User: The target is the UPF0236 family transposase-like protein from Spiroplasma, possibly one domain of it.
Target sequence: MSWNYREQYQKINQLNLEYIKKRWEKIDLKLFKTRDKSKYMVVDFEKRKRNTIYGVVIYKRRIYKYYNTESNQLVYVCLVDEKLELPKYKRIGEDIEQNAIAYFADGKRYKDICHTMLQANVNRMTICRIFKKYVIVIQNISKIKLEPNQPIYISILMMVIENFENTSVKLINIPCD
Starting binder, 68 residues: DEELLELGKRFIEEAGKENGLSEEDIEAGKKVLEMILNYLKEKKVEITPPQAILIAYHIVEAILRLKQ

Computed backbone of the complex, before any changes:
């Protein structure tokens, strides 16, 4: 089996996107079956893209119309989207960050990551900002005080802390500006 | 965030299964992830989804090394 951060990240995100798609389409079908049929008439059944923490989900859902007696107008609504009340998730820069971290997790040096990503039109200051944020995370993880109640948790946590301590040394002198 | 914790736990579950970890090892990894993310939240250190997955990745790696 392949042990690679990028491949594992992509695999897990795809599984979560498939799960979310199935769940949302199941809710859409339930709303279709339980709606007030005298009020809500189906006018469309088409795919929509929506950003999520896992990526872009594509799901098929129904659009309805109903007559609003107060406004004296036809109103179009997507019942599943209203029921989900999903906040807009913005992925600006997240794909860039995932790539930078994946290169680093694969063992690339910061200098080489900058070179590779500059060829993909990612400026060096963006990469610097990503890794300076990451250094803050690493330094805080390195300060976790151990609670000696369960040996297996302690062993795992110690190895993770040690790894991040070693990583912070590699990143402490990132030249920005 | 609860979403970031679930993201990392799903990673540990799936990556652990793929690499032959027992259910006990996977559960231990999830507990360690929870400890780390709760500590970061307590310190008001914000993390991103790629960072949460990288933490989970190192947890699975640590478990694999401990079982060698």
């Amino acid at each position: 089996m392949s042990w690679n951060y990028r491949e594992q990240y992509q695999k897990i995100n795809q599984l979560n996107l498939e799960y979310i798609k199935k769940r949302w389409e199941k809710i859409d079908l339930k709303l279709f079956k339980t709606r007030d049929k005298s009020k809500y008439m189906v006018v469309d059944f088409e795919k929509r893209k929506r950003n999520t923490i896992y990526g872009v989900v594509i799901y098929k859902r129904r659009i309805y119309k109903y007559y609003n007696t107060e406004s004296n107008q036809l109103v179009y609504v997507c019942l599943v989207d209203e029921k989900l009340e999903l906040p807009k998730y913005k992925r600006i820069g997240e794909d860039i960050e995932q790539n930078a971290i994946a290169y680093f997790a694969d063992g690339k040096r910061y200098k080489d990551i900058c070179h590779t990503m500059l060829q993909a039109n990612v400026n060096r200051m963006t990469i610097c900002r990503i890794f300076k944020k990451y250094v803050i995370v690493i330094q805080n993880i390195s300060k976790i005080k151990l609670e000696p109640n369960q040996p297996i948790y302690i062993s795992i946590l110690m190895m993770v802390i040690e790894n991040f301590e070693n990583t912070s040394v590699k990143l402490i002198n990132i030249p920005c500006d | 965030d609860e979403e970031l914790l679930e993201l990392g736990k799903r990673f540990i579950e799936e990556a652990g299964k793929e690499n032959g970890l027992s259910e006990e090892d996977i559960e231990a990894g999830k507990k360690v992830l929870e400890m780390i993310l709760n500590y970061l939240k307590e310190k008001k250190v914000e993390i991103t989804p790629p960072q949460a997955i990288l933490i989970a990745y190192h947890i699975v790696e640590a478990i694999l090394r401990l079982k060698q």
The structures and binding changes discussed here are a computational model's predictions, not observations. First, evaluate how R10K with K43E affects this binder compared with the baseline.

Reply: It probably underperforms the baseline, which stays as it was. Binder Arg10, in helix 1, hydrogen-bonds to target Asn16 and Tyr54; Lys10 keeps only the Asn16 bond. Position 43, late in helix 2, barely meets target Asn140 either way. Binder Gln51 also loses its hydrogen bond to target Glu97. Lysine keeps the positive charge but has fewer hydrogen-bonding groups than arginine, which may be part of the cost.

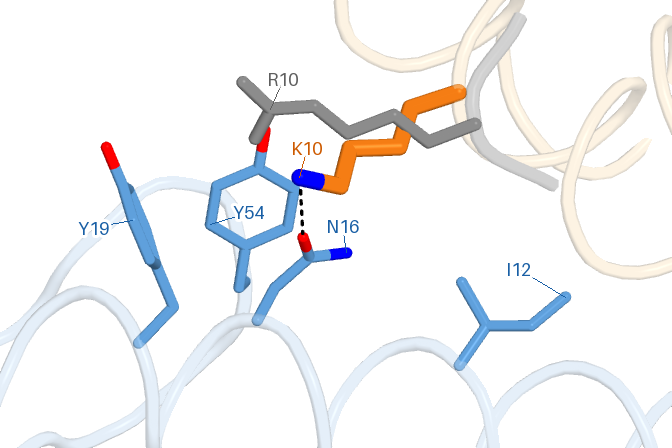
R10K in close-up, with the old side chain gray, the new one orange, and target residues Ile12, Asn16, Tyr19 and Tyr54 blue. Each close-up shows one of several predicted models, with close polar atoms joined by dashes; the text goes by what most predictions agree on, which may be fewer bonds.

User: What is the expected binding outcome of R10F, G29Y and I59Q together?

Reply: Probably diminished binding, by a large margin, so the baseline stays. In it, Arg10 makes those two hydrogen bonds, Gly29 in helix 2 lightly touches target Ile156, and Ile59 in helix 3 packs against target Val160. The model finds no reliable pose for the new design, so its contacts can't be read. One possible factor is polar Gln59 facing nonpolar Val160, but the three mutations can't be separated.

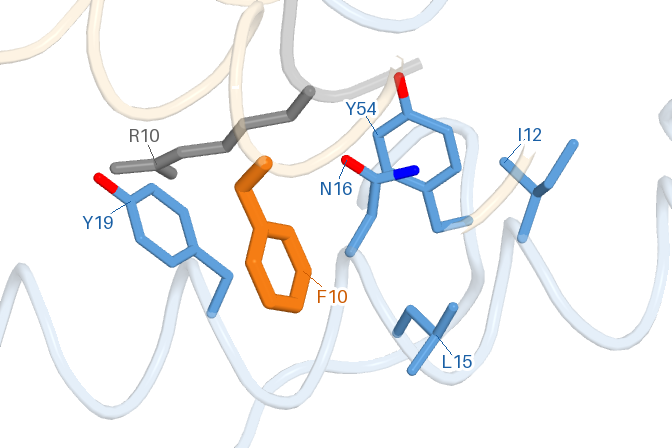
R10F in close-up, with target residues Ile12, Leu15, Asn16, Tyr19 and Tyr54.

User: Tell me whether L4I, R10Y and L66V leave the binder binding the target better or worse than the baseline.

Reply: Worse, the model predicts, and the baseline is kept. Position 4 has no steady contact with the target before or after. Tyr10 only grazes target Leu15, and both of Arg10's hydrogen bonds are gone. Near the end of helix 3, Leu66 packs on target Ser155, Ile156 and Met159, while Val66 reaches only Met159. Valine's smaller side chain may cover too little there. Gln51 again loses its bond to Glu97.

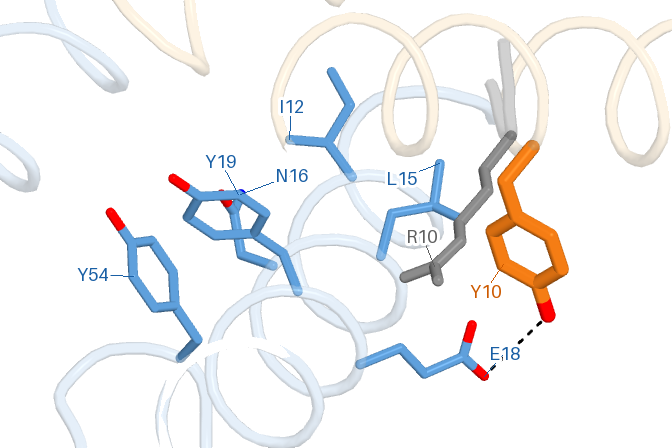
R10Y in close-up, with target residues Ile12, Leu15, Asn16, Glu18, Tyr19 and Tyr54.

User: In which direction do F11H, P50N and A62M push binding?

Reply: Downward, and steeply, by the model's estimate; the baseline stands. There, Phe11 in helix 1 packs against target Gln8 and Ile12. Pro50, at the start of helix 3, lies against target Glu94, Glu97 and Gln98, and its backbone hydrogen-bonds to Tyr5. Ala62, further along, packs on Met159. No dependable pose emerges for the new design. Histidine is more polar than phenylalanine, which may suit the spot beside Ile12 poorly, but any of the three could be responsible.

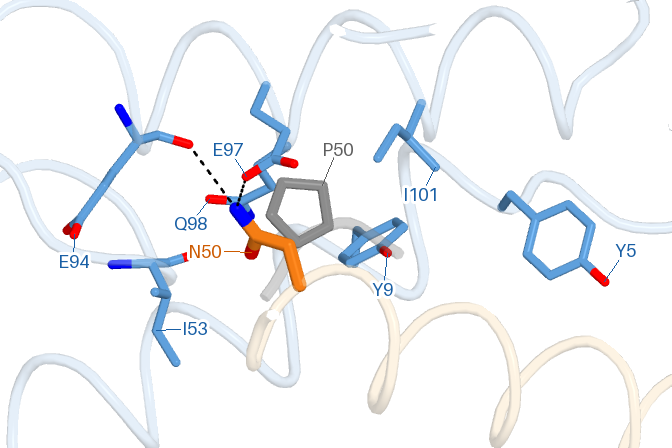
P50N in close-up, with target residues Tyr5, Tyr9, Ile53, Glu94, Glu97, Gln98 and Ile101.

User: Evaluate R10K, Y39F and P49K against the baseline.

Reply: This design probably underperforms it, so nothing carries forward. Lys10 has no steady contact this time. Phe39, in helix 2, still packs on target Ile144 but trades Asn140 for Lys143. At the start of helix 3, Pro49 packs on target Ile53 and Glu94, whereas Lys49 barely reaches Glu94 despite its opposite charge. Next to it, Pro50 loses its backbone hydrogen bond to Tyr5. Binder Met35 gains target Pro148, which may be too little to offset the losses.

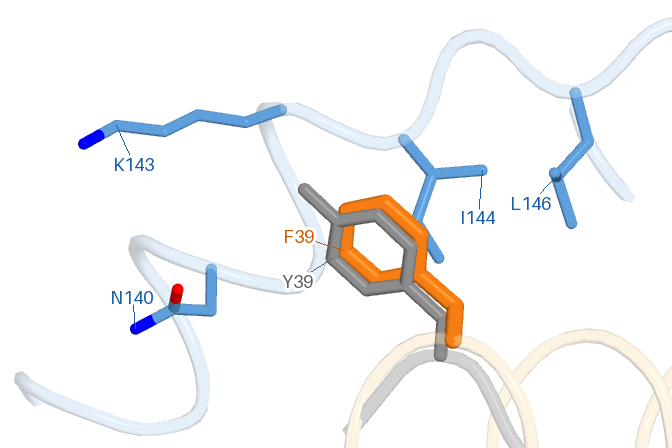
Y39F in close-up, with target residues Asn140, Lys143, Ile144 and Leu146.

User: What is the expected outcome of K31A, I36V and Y57E?

Reply: Probably much weaker binding; the baseline remains. In helix 2, Lys31 packs on target Tyr153, and Ile36 packs among Ile141, Ile144 and Leu157. In helix 3, Tyr57 packs on target Trp3, Asn4 and Tyr5 and hydrogen-bonds to Trp3. The new pose is too uncertain to compare. Y57E puts a negative charge where an aromatic ring met aromatic neighbors, a likely suspect, though not an isolated one.

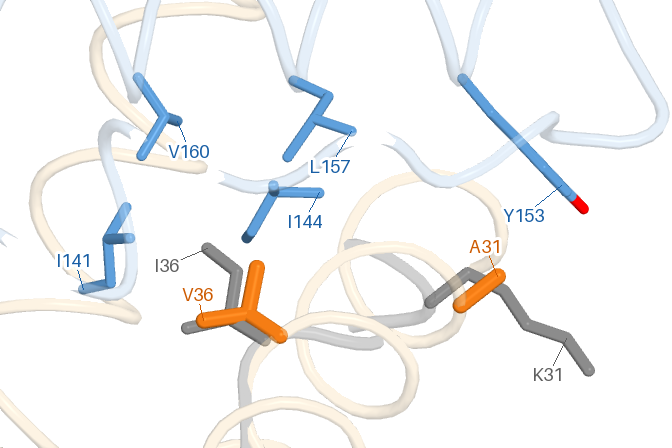
I36V and K31A in close-up, with target residues Ile141, Ile144, Tyr153, Leu157 and Val160.

User: Do Q51M, H58Q and E61F leave the binder better or worse than the baseline?

Reply: Better, according to the prediction, and all three mutations, each in helix 3, enter the baseline. Gln51 hydrogen-bonds to target Glu97; Met51 gives that up to pack on Lys133, Tyr134 and Val137. Gln58 keeps His58's hydrogen bond to Asn163 and its packing on Phe164. Phe61 stays on Trp3, as Glu61 did, and adds Asn163. Binder Leu54 also gains Phe164. The likely benefit is more nonpolar contact, but the share of each mutation is unknown.

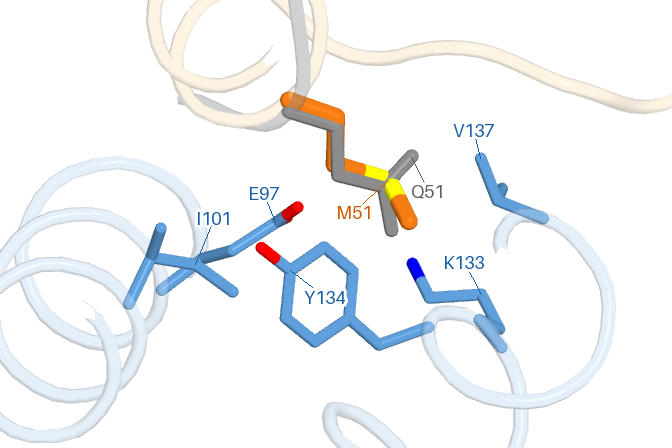
Q51M in close-up, with target residues Glu97, Ile101, Lys133, Tyr134 and Val137.

User: Which way do E3D, K31E and I63R move binding from this new baseline?

Reply: Sharply downward, the model suggests, so the baseline holds. In it, Glu3 near the start of helix 1 hydrogen-bonds to target Tyr89, Lys31 packs on Tyr153, and Ile63 in helix 3 packs on Ile156. The new design yields no trustworthy pose. I63R swaps a nonpolar side chain for a charged one facing isoleucine, which may hurt, but the mutations were only tried together.

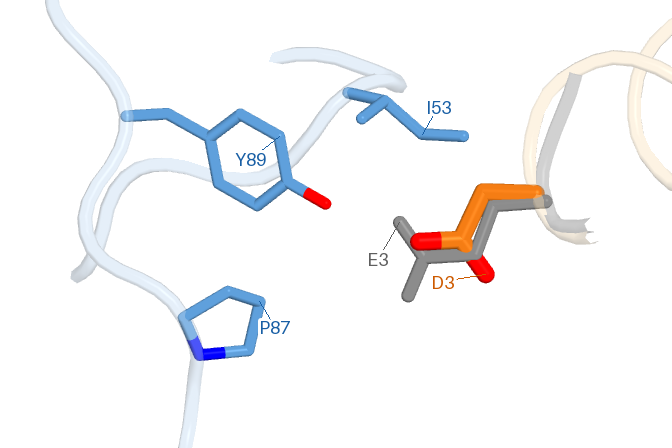
E3D in close-up, laid onto the earlier design's pose, with target residues Ile53, Pro87 and Tyr89.

User: How do E3Q, A15H and K31P compare with the baseline?

Reply: They probably match it, and the baseline is left unchanged. Gln3 loses the hydrogen bond to Tyr89. In helix 1, Ala15 packs on target Trp3, while His15 packs on Gln8 instead. Pro31 still packs on Tyr153, as Lys31 did. Elsewhere, Thr48 and the backbone of Met51 gain hydrogen bonds to Tyr134, while Glu14 loses Leu15 and Ala28 loses Tyr153. These gains and losses may roughly cancel.

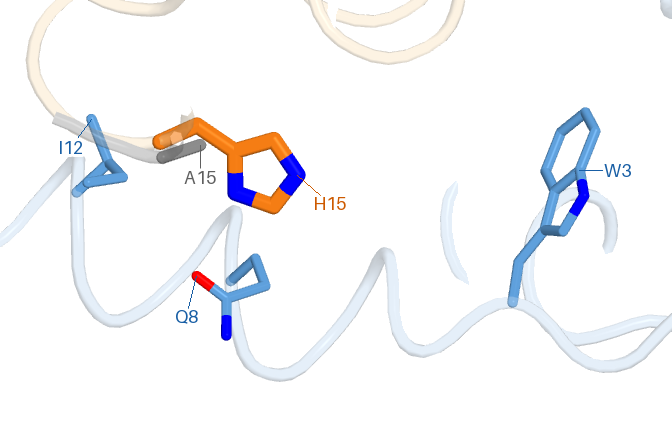
A15H in close-up, with target residues Trp3, Gln8 and Ile12.

User: What outcome is expected from F11S, I36F and K43V?

Reply: Probably far poorer binding, with the baseline retained. It has Phe11 on Gln8 and Ile12, Ile36 among Ile141, Ile144 and Leu157, and Lys43 just brushing Asn140. The model can't place the new design with confidence. Serine is small and polar, so it probably can't replace phenylalanine's nonpolar packing, but Phe36 is also much bulkier than Ile36, and the two effects can't be told apart.

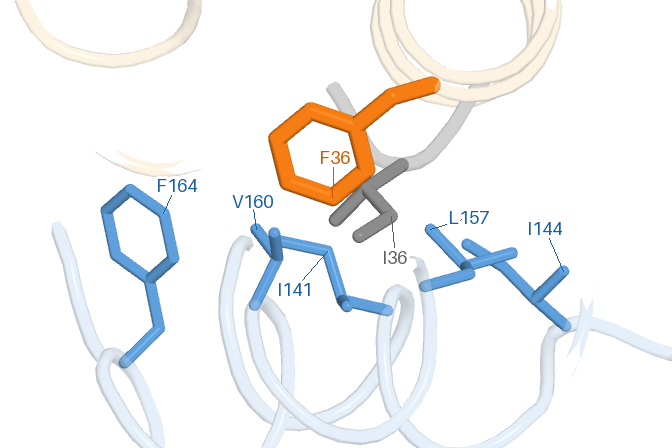
I36F in close-up, with target residues Ile141, Ile144, Leu157, Val160 and Phe164.

User: Is the binder better or worse than the baseline with V45I, L54F and I59V?

Reply: Better, on the model's reckoning, and these three join the baseline. In helix 3, Leu54 packs on target Tyr5, Ile101, Tyr134 and Phe164; Phe54 keeps them all and adds Phe104. An aromatic side chain plausibly suits these largely aromatic neighbors. In the loop before helix 3, Ile45 keeps Asn140 but loses Ile136 and Val137. Val59 touches Ile156 and Val160 only lightly. Phe54 shows the clearest gain in contacts, though the mutations weren't tested apart.

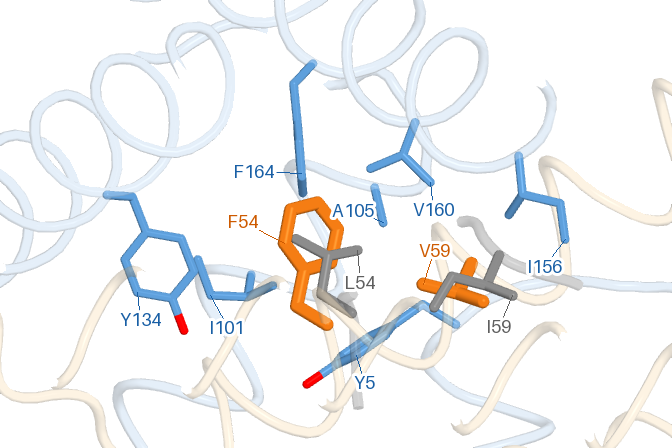
L54F and I59V in close-up, with target residues Tyr5, Ile101, Ala105, Tyr134, Ile156, Val160 and Phe164.

User: In which direction do M51V and I55M push binding?

Reply: Downward, the model predicts, and the baseline stays. Met51 packs on Lys133, Tyr134 and Val137, with a backbone hydrogen bond to Tyr134. Val51 loses all of that and only grazes Glu97 and Ile101, perhaps because it is shorter. Also in helix 3, Ile55 packs on target Ile141, while Met55 shifts to Val137 and Phe164. That partly refills the space but doesn't restore binding.

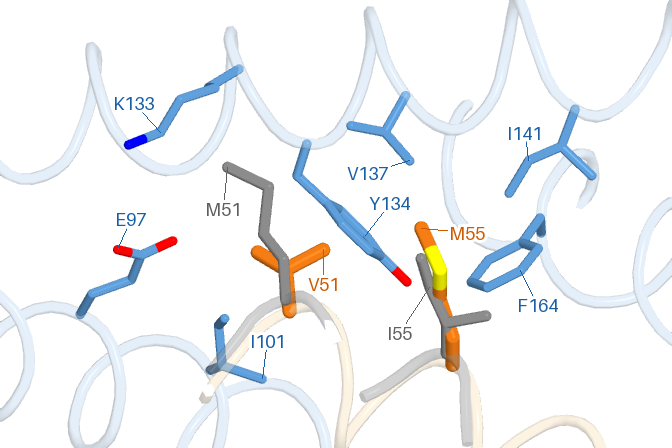
M51V and I55M in close-up, with target residues Glu97, Ile101, Lys133, Tyr134, Val137, Ile141 and Phe164.

User: Evaluate A15H, N19V and Y39Q against the baseline.

Reply: This design probably underperforms it by a wide margin, so the baseline holds. His15 has no steady contact, where Ala15 lightly touched Gln8. Val19, late in helix 1, loses Asn19's packing on Trp3. Tyr39 packs on Asn140 and Ile144; Gln39 keeps Ile144 and its side chain hydrogen-bonds to the backbone of target Lys145. Binder Val60 also loses Trp3. The lost packing may matter, but these contacts don't fully explain so large a drop.

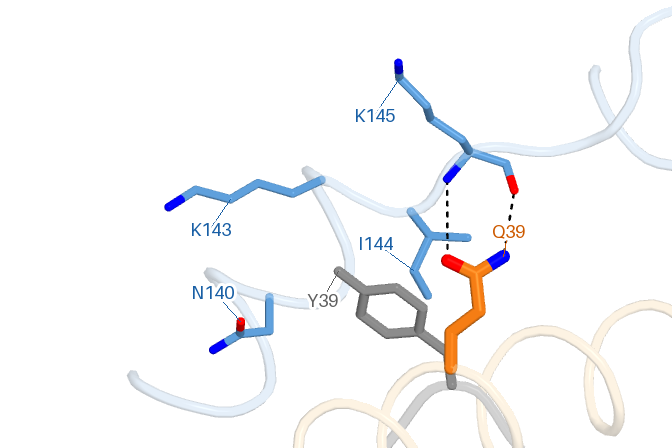
Y39Q in close-up, with target residues Asn140, Lys143, Ile144 and Lys145.

User: What is the expected binding outcome of M51F, I53V and L64P?

Reply: Probably diminished binding, and no change to the baseline. Phe51 keeps Tyr134 and Val137 and gains Ile101, but loses Lys133 and the backbone hydrogen bond to Tyr134. Val53 still packs on target Tyr5 and Tyr9, as Ile53 did. Near the end of helix 3, Pro64 loses Leu64's packing on Trp3. Proline tends to disrupt helices, so L64P may contribute, but the blame can't be assigned.

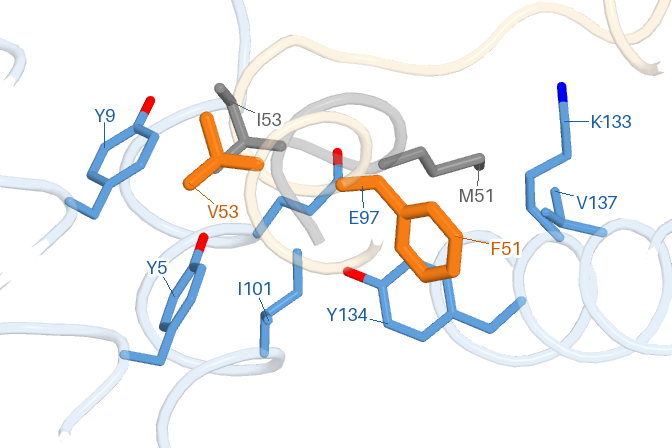
M51F and I53V in close-up, with target residues Tyr5, Tyr9, Glu97, Ile101, Lys133, Tyr134 and Val137.

User: Better or worse than the baseline with F54W and L66H?

Reply: Worse, by the model's prediction, so Phe54 and Leu66 remain. Trp54 keeps Tyr5, Ile101, Tyr134 and Phe164, swapping Phe104 for Ala105, so its contacts alone don't explain the loss. His66 hydrogen-bonds to Ser155 but no longer packs on Ile156 and Met159. Putting a polar side chain beside those nonpolar residues may be the larger cost.

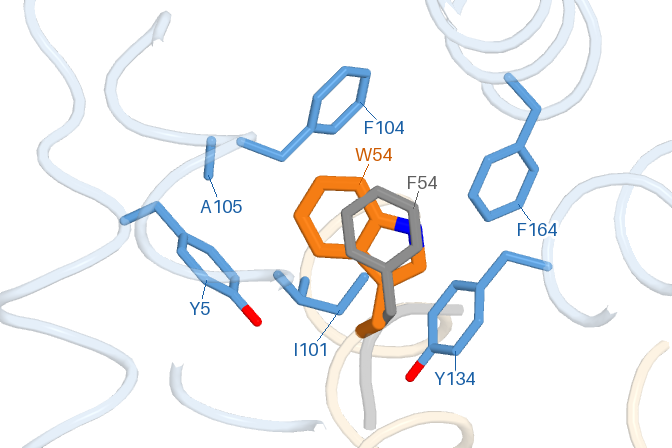
F54W in close-up, with target residues Tyr5, Ile101, Phe104, Ala105, Tyr134 and Phe164.

User: Finally, which way do P49A and I53L move binding?

Reply: Upward, the model expects, and both enter the baseline. Pro49 packs on Glu94; Ala49 only brushes Asn16, Arg91 and Glu94. Leu53 leaves Tyr5 and Tyr9 to pack on Ile12. In helix 1, Glu3 now packs on target Tyr19, while Leu7 and Arg10 pack on Leu15. The gain may come from this closer fit of helix 1, though which mutation brings it about is unclear.

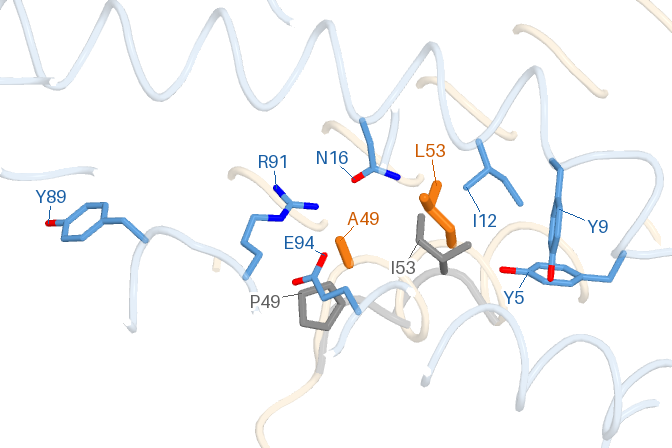
P49A and I53L in close-up, with target residues Tyr5, Tyr9, Ile12, Asn16, Tyr89, Arg91 and Glu94.

User: Which design is the overall best, and how does it compare with the start?

Reply: It is this last one, with predicted binding far better than the starting design's. It carries V45I, P49A, Q51M, I53L, L54F, H58Q, I59V and E61F.
Final sequence: DEELLELGKRFIEEAGKENGLSEEDIEAGKKVLEMILNYLKEKKIEITAPMALFIAYQVVFAILRLKQ

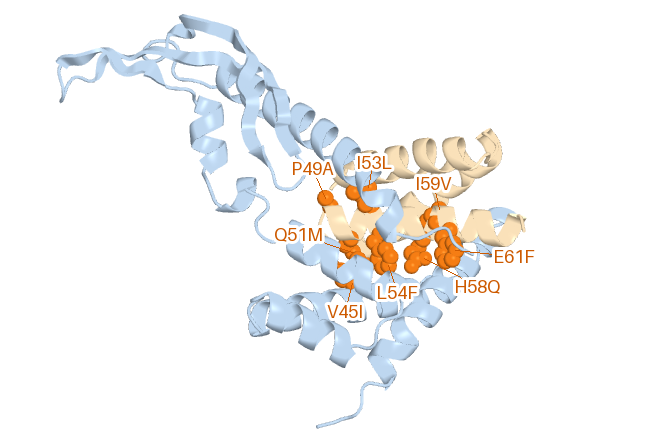
The whole final complex, with the target pale blue, the binder pale orange, and the side chains that differ from the start shown as orange spheres.

User: So what does this target want from a binder?

Reply: The predictions favor a largely nonpolar helix 3. Position 54 wants phenylalanine among Tyr5, Ile101, Tyr134 and Phe164, and position 51 wants methionine against Tyr134 and Val137; designs with valine or phenylalanine at 51, or tryptophan at 54, fare worse. Leucine at 66 suits Ile156 and Met159 better than valine or histidine seems to. Tyr57 and Phe61 serve the Trp3 side, and Leu53 meets Ile12.

In helix 2, Ile36 and Tyr39 look worth keeping, since designs replacing either one do worse. Lys31 looks more replaceable: proline there appears in a design that merely ties.

In helix 1, Phe11 fills a mostly nonpolar site. Arg10 sits near target Glu18, and every design that replaces it loses ground. Glu3 ends up paired with target Arg23 and Lys26, so an acid fits there.

The things to avoid are polar or charged side chains facing the nonpolar patches, and proline late in helix 3. Most of these mutations were tried in groups, so each lesson about a single position remains tentative.